# A minibinder against a HEAT repeat domain-containing protein

The target is a HEAT repeat domain-containing protein.

Target sequence: MIQILAFAALAFYFGRWRAAVRRRNNQTWDSLLARLRPDWSARELSDQFLWKEGVNATPDDAWQRMEGPRGLWVMYQNSRVMLEMADFAARHDAGVDRLVIETLRSDAMQIRVCVLMALGQYGFTKASEGVRVNAFRAAALYAGMAARLTALLQDHAAGILPDFVAAM

Starting binder: NDDDSDEEYNKQLHALIKEAIGYLLGMKKTGKGSPEIISMLKEMLPDLMEDANFSPEEQKAIMDAVTN

A model of the two together, with the target as the first chain:
Amino acid sequence: MIQILAFAALAFYFGRWRAAVRRRNNQTWDSLLARLRPDWSARELSDQFLWKEGVNATPDDAWQRMEGPRGLWVMYQNSRVMLEMADFAARHDAGVDRLVIETLRSDAMQIRVCVLMALGQYGFTKASEGVRVNAFRAAALYAGMAARLTALLQDHAAGILPDFVAAM
Amino acid sequence: NDDDSDEEYNKQLHALIKEAIGYLLGMKKTGKGSPEIISMLKEMLPDLMEDANFSPEEQKAIMDAVTN
Repeated sequence: MIQILAFAALAFYFGRWRAAVRRRNNQTWDSLLARLRPDWSARELSDQFLWKEGVNATPDDAWQRMEGPRGLWVMYQNSRVMLEMADFAARHDAGVDRLVIETLRSDAMQIRVCVLMALGQYGFTKASEGVRVNAFRAAALYAGMAARLTALLQDHAAGILPDFVAAM
Repeated sequence: NDDDSDEEYNKQLHALIKEAIGYLLGMKKTGKGSPEIISMLKEMLPDLMEDANFSPEEQKAIMDAVTN
């Protein structure tokens, strides 16, 4: 019994590892850029409601602008792609600052948690204020992550930066 | 090269996602999920749990709890 469970666990993790290695080995900038969803949410949130200078979006404004759960889903998906883009850049340029990569990993992790919490609150409770707060936090983290990745690309992959901005 | 960082990242991710899922399941007890939100969670949670190194047994238990 214990040997069967141990074998099943090892086979599961080996299969995951092999799939992850194949995915990373087959990546190109074009394949990563094609996975980004249209950039309405990041650009919209950045321009008027979350950008730092004198414009303060409220949680309700941000929620309406992101179109509720659709915006949560877009931020989740794009944050995953952005982290893969950062990892790809780091694999192809030893000059990429590891602290920047770790910060992007933290950004993506926090976005995932905020999105999960907001979706749970929206779907299972009547606590609309909590939904707005978590969605707003996700949007702020998302905008910051996008800005941090933009800076990384400008320093290490400037050739694809216009395509990244266009795809967002 | 980044093996130690990746292992620590995965442990942190696992702990955070497990905690968030626990909170999600607690919220589920207080209400009925809309089909749209359940559908989003059914797509999102497997990706999260796979990225966070959840075992197949944990993944099945969590998916069953979300969809029951």

All structures here were predicted, and all outcomes were calculated from their interfaces rather than measured.

## The binder's second helix

The first step was Met40→Ser, replacing a side chain that rested on the target's Pro69. Predicted binding was reduced, and the starting design remained the incumbent. The variant could not be placed reliably on the target. Serine is probably too short and polar to cover the surface that methionine reached.

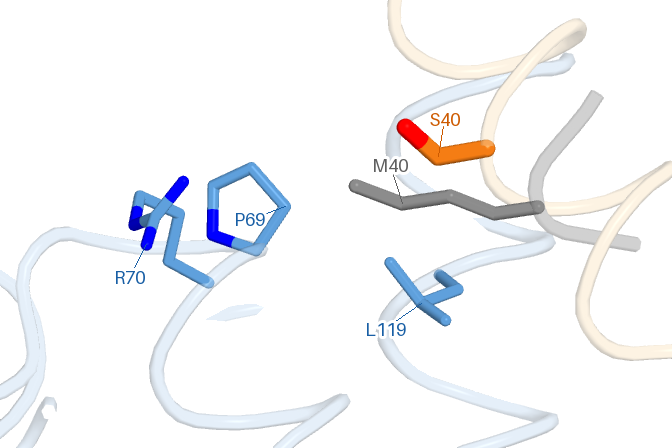
Met40→Ser near target Pro69, Arg70 and Leu119, with the old side chain gray, the new one orange and target residues blue. Here and below, any dashes link polar atoms that lie close in one sampled model; the text follows the consensus of the predictions, so the two can differ.

Met44→Gln + Leu48→Lys came next. Met44 lay against target Trp73, Tyr76, Val115 and Leu116, and Leu48 against Tyr76 and Arg112. The pair was strongly disfavored by the calculation and gave no trustworthy pose. A polar amide in a hydrophobic patch and a positive charge beside an arginine are both plausible causes.

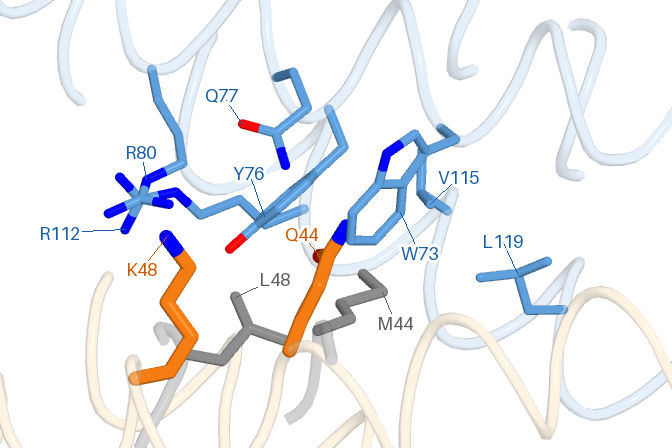
Met44→Gln + Leu48→Lys, laid onto the earlier pose, near target Trp73, Tyr76, Arg112 and Val115.

## The first helix and a connecting loop

Gly26→Glu changed a first-helix residue with no stable target contact. Predicted binding was greatly improved, and this variant became the incumbent. Glu26 made no stable contact either, so contacts do not explain the gain. Glycine is a poor helix former, and replacing it may have steadied the helix.

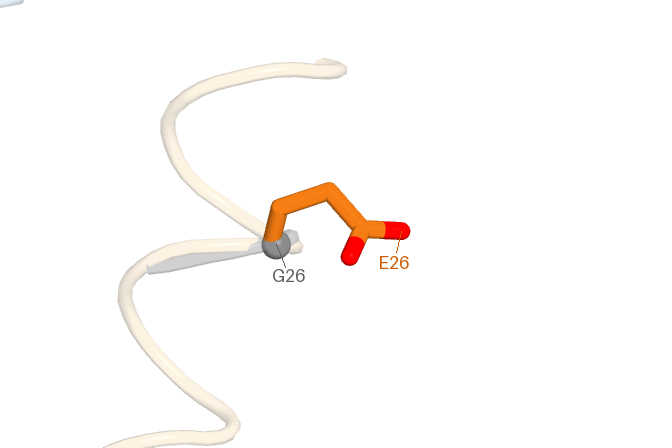
Gly26→Glu, with no target residue close enough to draw.

Tyr23→Phe removed the hydroxyl from a ring lying on target Met117. The mutation was predicted to be neutral and was not kept. Phenylalanine made the same contact, suggesting that the hydroxyl contributed little.

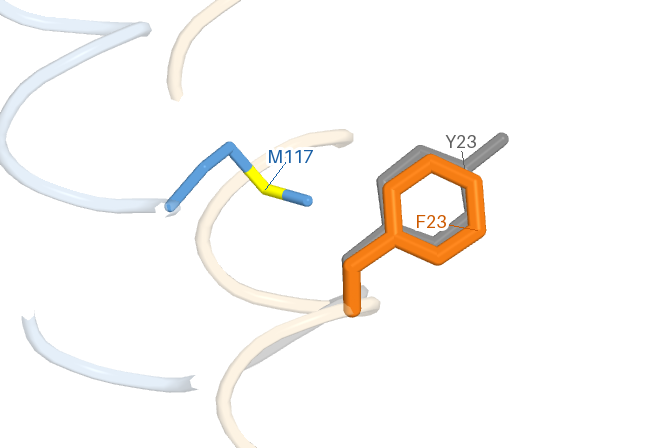
Tyr23→Phe beside target Met117.

The following step was Asp3→Ser + Tyr23→Phe; Asp3 had no regular partner, while Tyr23 met target Met117. Predicted binding was unchanged, and the incumbent stayed. Ser3 remained free and Phe23 kept Met117. Binder Gln12 gained target Met109 while binder Glu50 lost target Arg16, perhaps an even trade.

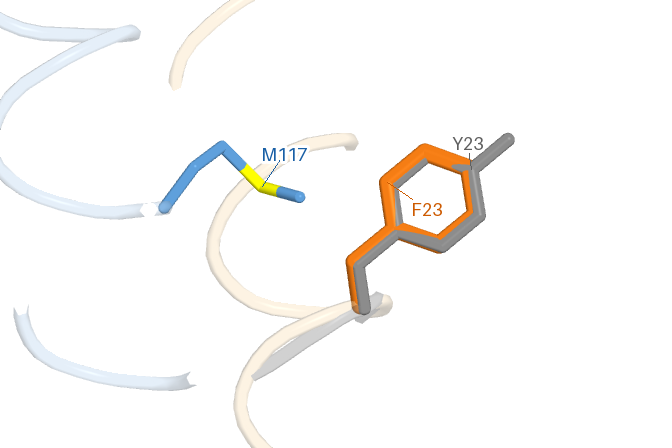
Tyr23→Phe from this pair, with target Met117.

Asn53→Tyr altered a loop residue that hydrogen-bonded to target Tyr13, through a backbone group, and to Arg16. The calculation had no preference, so it was set aside. Tyr53 held no lasting contact, and binder Ser5 lost its hydrogen bond to target Glu102. These polar links were apparently dispensable.

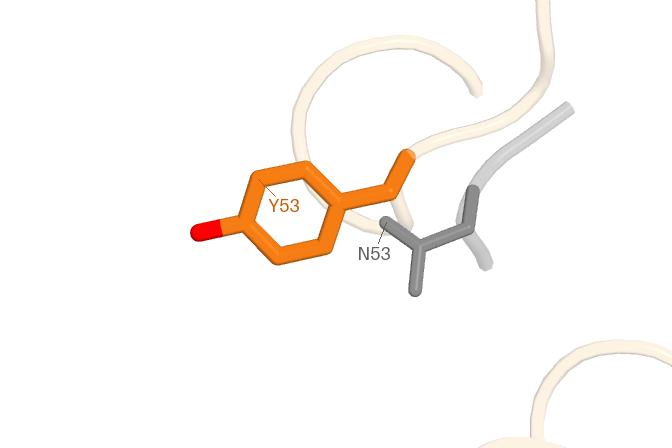
Asn53→Tyr, with the old binder laid onto the new pose and no target residue near enough to draw.

## Around the target's Leu116 and Met109

In Ala20→Leu + Ile37→Tyr + Met40→Lys + Asp47→Glu, every site bordered the target. Ala20 grazed Leu116 and Met117, Ile37 met Pro69, Tyr122 and Gly123, Met40 met Pro69, and Asp47 formed a salt bridge with Arg80. The variant was far inferior by the score and was discarded, its pose too uncertain to read. Crowding at position 20 or 37, or charge at 40, could be responsible.

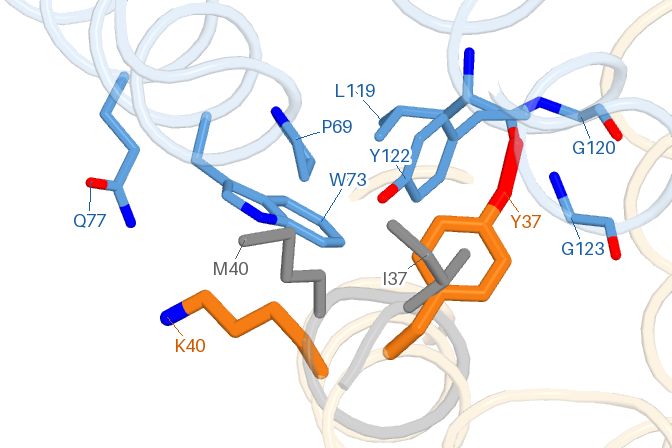
Ile37→Tyr and Met40→Lys near target Pro69, Trp73, Leu119 and Tyr122.

Next was Asp2→Asn + His14→Leu + Glu19→Ile + Met63→Ile. Only Asp2 had a consistent partner, a salt bridge to target Arg98. The variant was predicted to bind better and became the incumbent. The pose shifted: Asn2 lost Arg98, Leu14 stayed clear of the target, and Ile63 reached target Tyr13. Binder Ile19, Leu16 and Ala20 all settled on target Leu116, although binder Leu24 lost target Phe124 and Met27 lost Met117. Better hydrophobic cover of Leu116 is a reasonable explanation, but no single mutation can be credited.

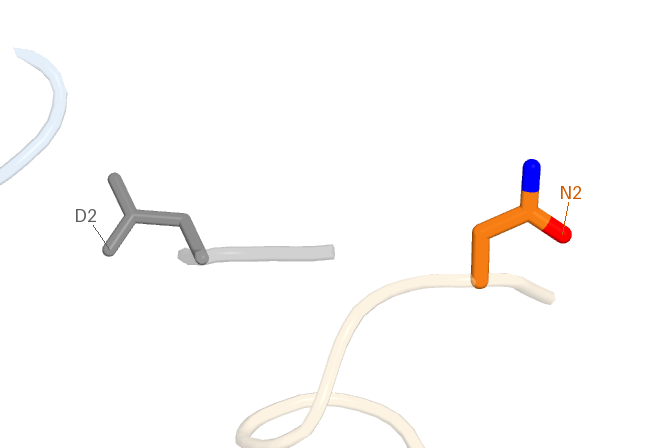
Asp2→Asn, with the old binder laid onto the new pose and no target residue within drawing range.

Tyr23→Phe was then tried where the tyrosine touched target Met117, Gly120 and Phe124. No change in binding was predicted, and tyrosine stayed. Phe23 kept those partners and added Leu116, while binder Glu57 reached target Leu10. Either ring seems to suit this nonpolar surface.

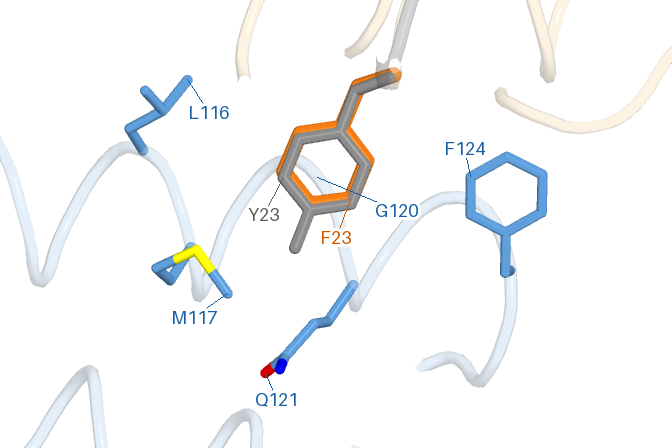
Tyr23→Phe among target Leu116, Met117, Gly120 and Phe124.

Ala20→Ile + Tyr23→Phe + Ile37→Val + Asp64→Lys followed. On the target, Ala20 had touched Leu116, Tyr23 its same partners, and Ile37 Pro69, Leu119 and Tyr122; Asp64 had none. Predicted binding fell sharply, leaving the incumbent in place. Ile20 kept Leu116, but Phe23 lost Met117 and Val37 lost Pro69. The backbone hydrogen bond to target Gly123 moved from binder Gly33 to Ser34. Since Phe23 alone was neutral, suspicion falls on the others, perhaps bulky Ile20 disturbing a close fit.

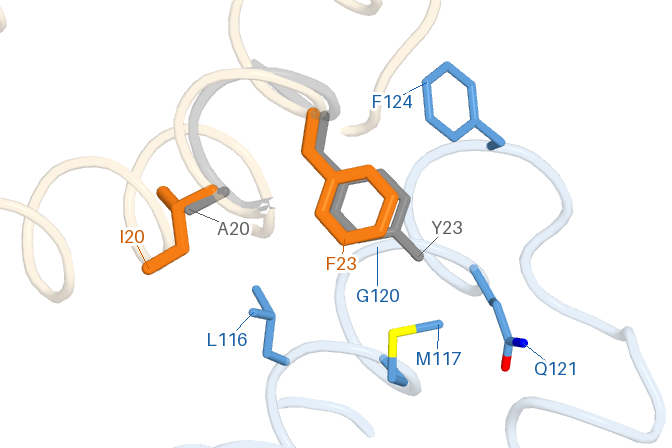
Tyr23→Phe and Ala20→Ile near target Leu116, Met117 and Phe124.

The step Ala20→Glu + Glu26→Phe + Glu43→Met + Pro56→Leu changed residues touching, respectively, target Leu116, Phe124, Trp73, and the Tyr13, Phe14 and Trp17 cluster. It was predicted to be strongly deleterious and was dropped. Most contacts survived, though Leu56 lost Trp17 and binder Met44 lost target Val115. Pressing a carboxylate against Leu116 may be costly, and every larger residue tried at position 20 had accompanied a steep decline, though never alone.

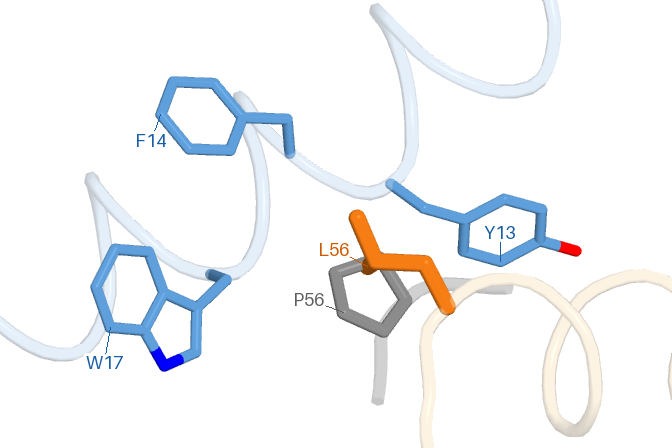
Pro56→Leu beside target Tyr13, Phe14 and Trp17.

Leu41→Phe + Glu43→Asp replaced a leucine that brushed target Leu116, Leu119 and Gly120, and a glutamate lying on Trp73. The calculation disfavored the pair, which was not retained. Phe41 engaged those neighbors more fully and Asp43 kept Trp73. However, binder Met27 lost target Gly120, Gly33 lost its bond to Gly123, and Ile37 lost Pro69. The larger ring may have pushed this end of the binder away.

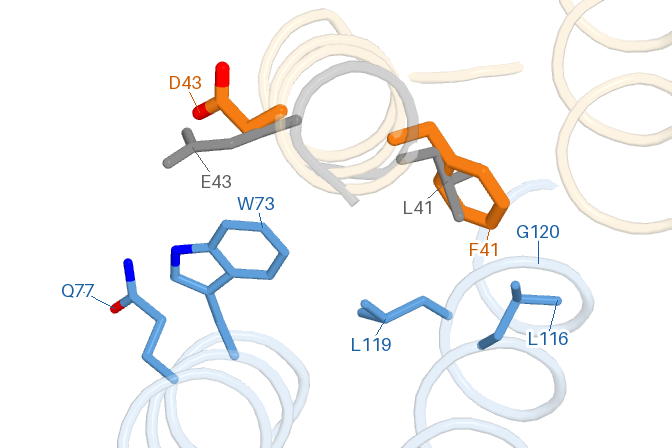
Leu41→Phe + Glu43→Asp near target Trp73, Leu116, Leu119 and Gly120.

Leu13→Phe enlarged a binder residue resting on target Met109. It was neither superior nor inferior by the score, and leucine remained. Phe13 kept Met109 and added Arg112, but binder Asp6 lost its salt bridge to target Arg105. The site appears to accept a larger hydrophobe without rewarding it.

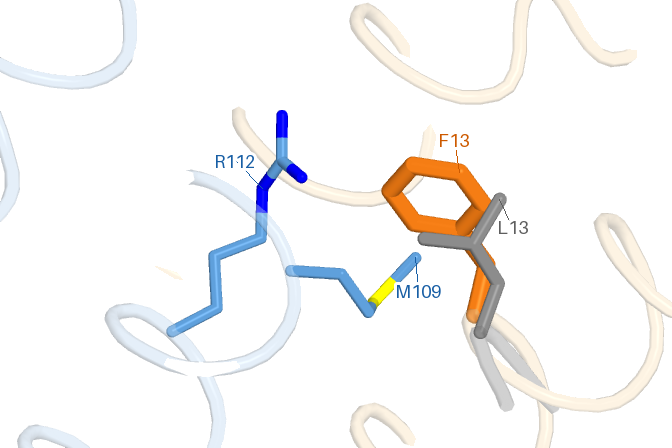
Leu13→Phe with target Met109 and Arg112.

## The target's N-terminal helix and the interface rim

Pro46→Leu + Ile63→Met involved a proline that skimmed target Arg16 and an isoleucine against target Tyr13. The calculation favored the pair, making it the incumbent. Leu46 lay against both Tyr13 and Arg16, the restored Met63 kept Tyr13, and binder Leu41 closed onto target Leu119 and Gly120. Leucine probably offers more nonpolar surface and a more regular helix than proline, although its effect was not isolated.

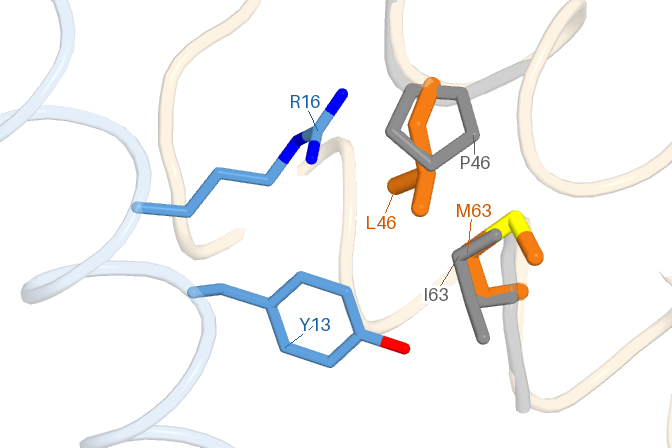
Pro46→Leu + Ile63→Met beside target Tyr13 and Arg16.

Then came Leu13→Glu + Met40→Ser + Glu43→Asn + Leu46→Tyr. On the target, Leu13 had touched Met109, Met40 Trp73 and Leu119, Glu43 Trp73, and Leu46 Tyr13 and Arg16. The variant was predicted to bind worse and was rejected. Glu13 traded Met109 for a salt bridge to Arg112, Ser40 lost Leu119, Asn43 only grazed Trp73, and Tyr46 found no steady partner. The new salt bridge apparently could not offset the lost packing, consistent with the earlier cost of Ser40 alone.

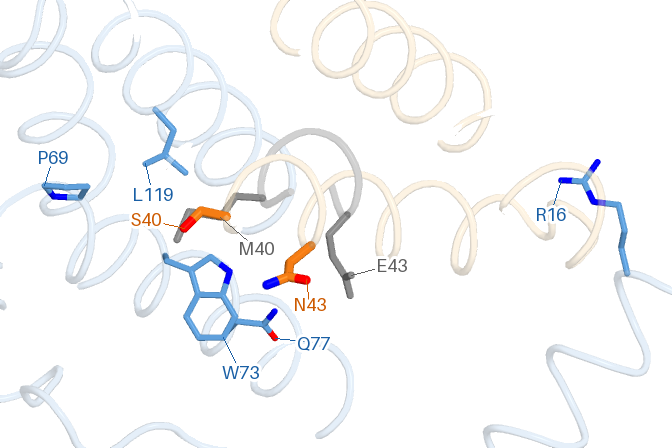
Met40→Ser and Glu43→Asn near target Pro69, Trp73 and Leu119.

Tyr9→Glu + Tyr23→Phe + Glu50→Asp + Pro56→Glu spanned the binder. Tyr9 had covered target Arg105 and Met109, Tyr23 Met117, Gly120 and Phe124, and Pro56 Tyr13 and Phe14; Glu50 paired with target Arg16. Predicted binding held level, and the incumbent stood. Glu9 and Glu56 made only glancing contacts, Asp50 hydrogen-bonded to target Trp17, and Phe23 added Leu116. These outer contacts seem negotiable.

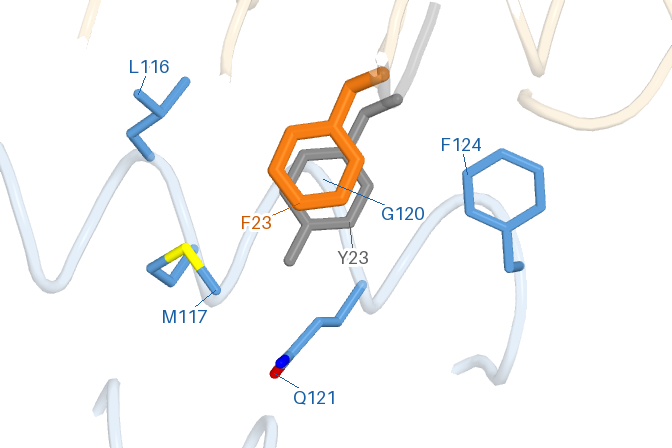
Tyr23→Phe near target Leu116, Met117, Gly120 and Phe124.

In Lys32→Tyr + Ile37→Val + Glu43→Lys + Pro56→Leu, the target partners were Phe124 for Lys32, Pro69, Leu119 and Tyr122 for Ile37, Trp73 for Glu43, and Tyr13 and Phe14 for Pro56. The set was predicted to be neutral and was not adopted. Tyr32 and Lys43 kept their partners, Val37 kept only Tyr122, and Leu56 moved to target Arg16. Binder Leu46 lost its contacts, so these may not be essential. Tolerance of Val37 and Leu56 here also strengthens the suspicion about position 20.

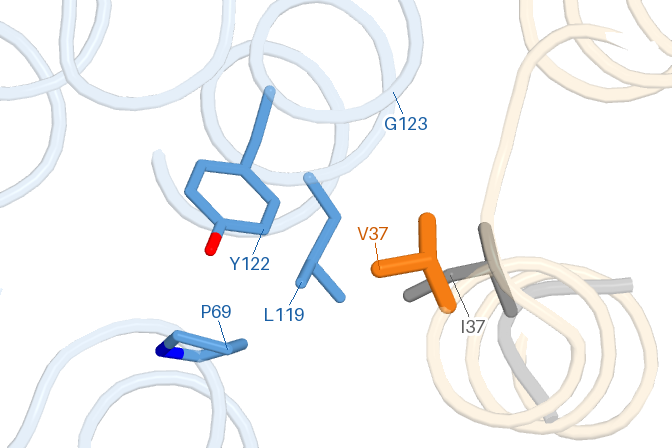
Ile37→Val near target Pro69, Leu119, Tyr122 and Gly123.

Glu43→Phe + Leu48→Trp put rings in place of residues touching target Trp73 and Arg112, respectively. Predicted binding was essentially unchanged, and neither was kept. Phe43 stayed on Trp73, while Trp48 kept Arg112, reached Leu116 and hydrogen-bonded to Tyr76. Binder Ala20 lost target Leu116 and Leu41 lost Leu119, so the added bulk may merely have redistributed the packing.

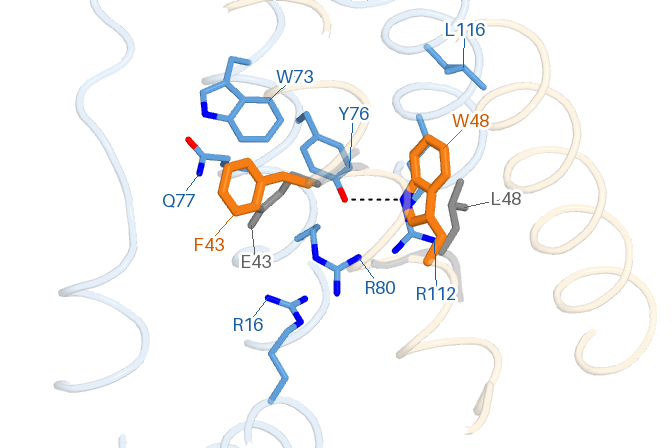
Leu48→Trp + Glu43→Phe near target Trp73, Tyr76, Arg112 and Leu116.

## The interface as a whole

The best design carried Asp2→Asn + His14→Leu + Glu19→Ile + Gly26→Glu + Pro46→Leu. It was predicted to bind far better than the start, with a confidently modelled interface.

Final binder: NNDDSDEEYNKQLLALIKIAIGYLLEMKKTGKGSPEIISMLKEMLLDLMEDANFSPEEQKAIMDAVTN

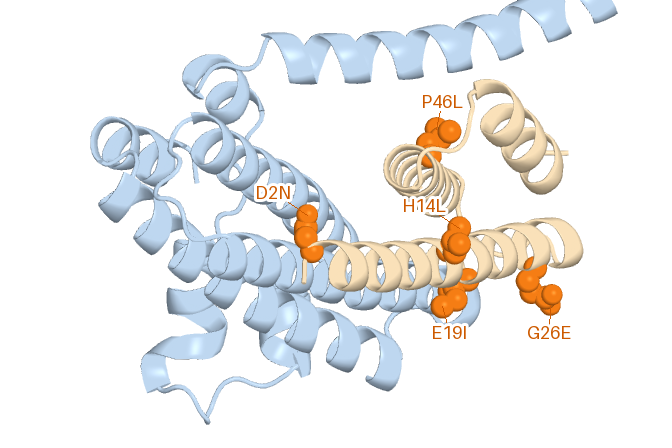
The final complex, with the target pale blue, the binder pale orange and side chains that differ from the start as orange spheres.

The predictions favor a hydrophobic center over the target's stretch from Met109 to Phe124 and its neighboring Trp73 and Tyr76. The binder's first helix supplies Leu13, Leu16, Ile19, a small Ala20, either aromatic ring at 23, and Met27. Its second supplies Ile37, Met40, Leu41, Met44 and Leu48, with a long nonpolar side chain at 40 having the most direct support.

Around that center, the favored design pairs binder Asp6, Asp47, Glu50 and Asp51 with target arginines 105, 80, 16 and 112, and sets binder Leu46 and Met63 against target Tyr13. The calculations also prefer glutamate to glycine at binder position 26 and allow considerable variety at 9, 43, 53 and 56.

They argue against serine at binder position 40 and, on the evidence of combined mutations, against polar or charged residues at 44 and 48, anything larger than alanine at 20, and phenylalanine at 41. Extra contacts alone did not reliably improve predicted binding, particularly when existing packing was lost in exchange.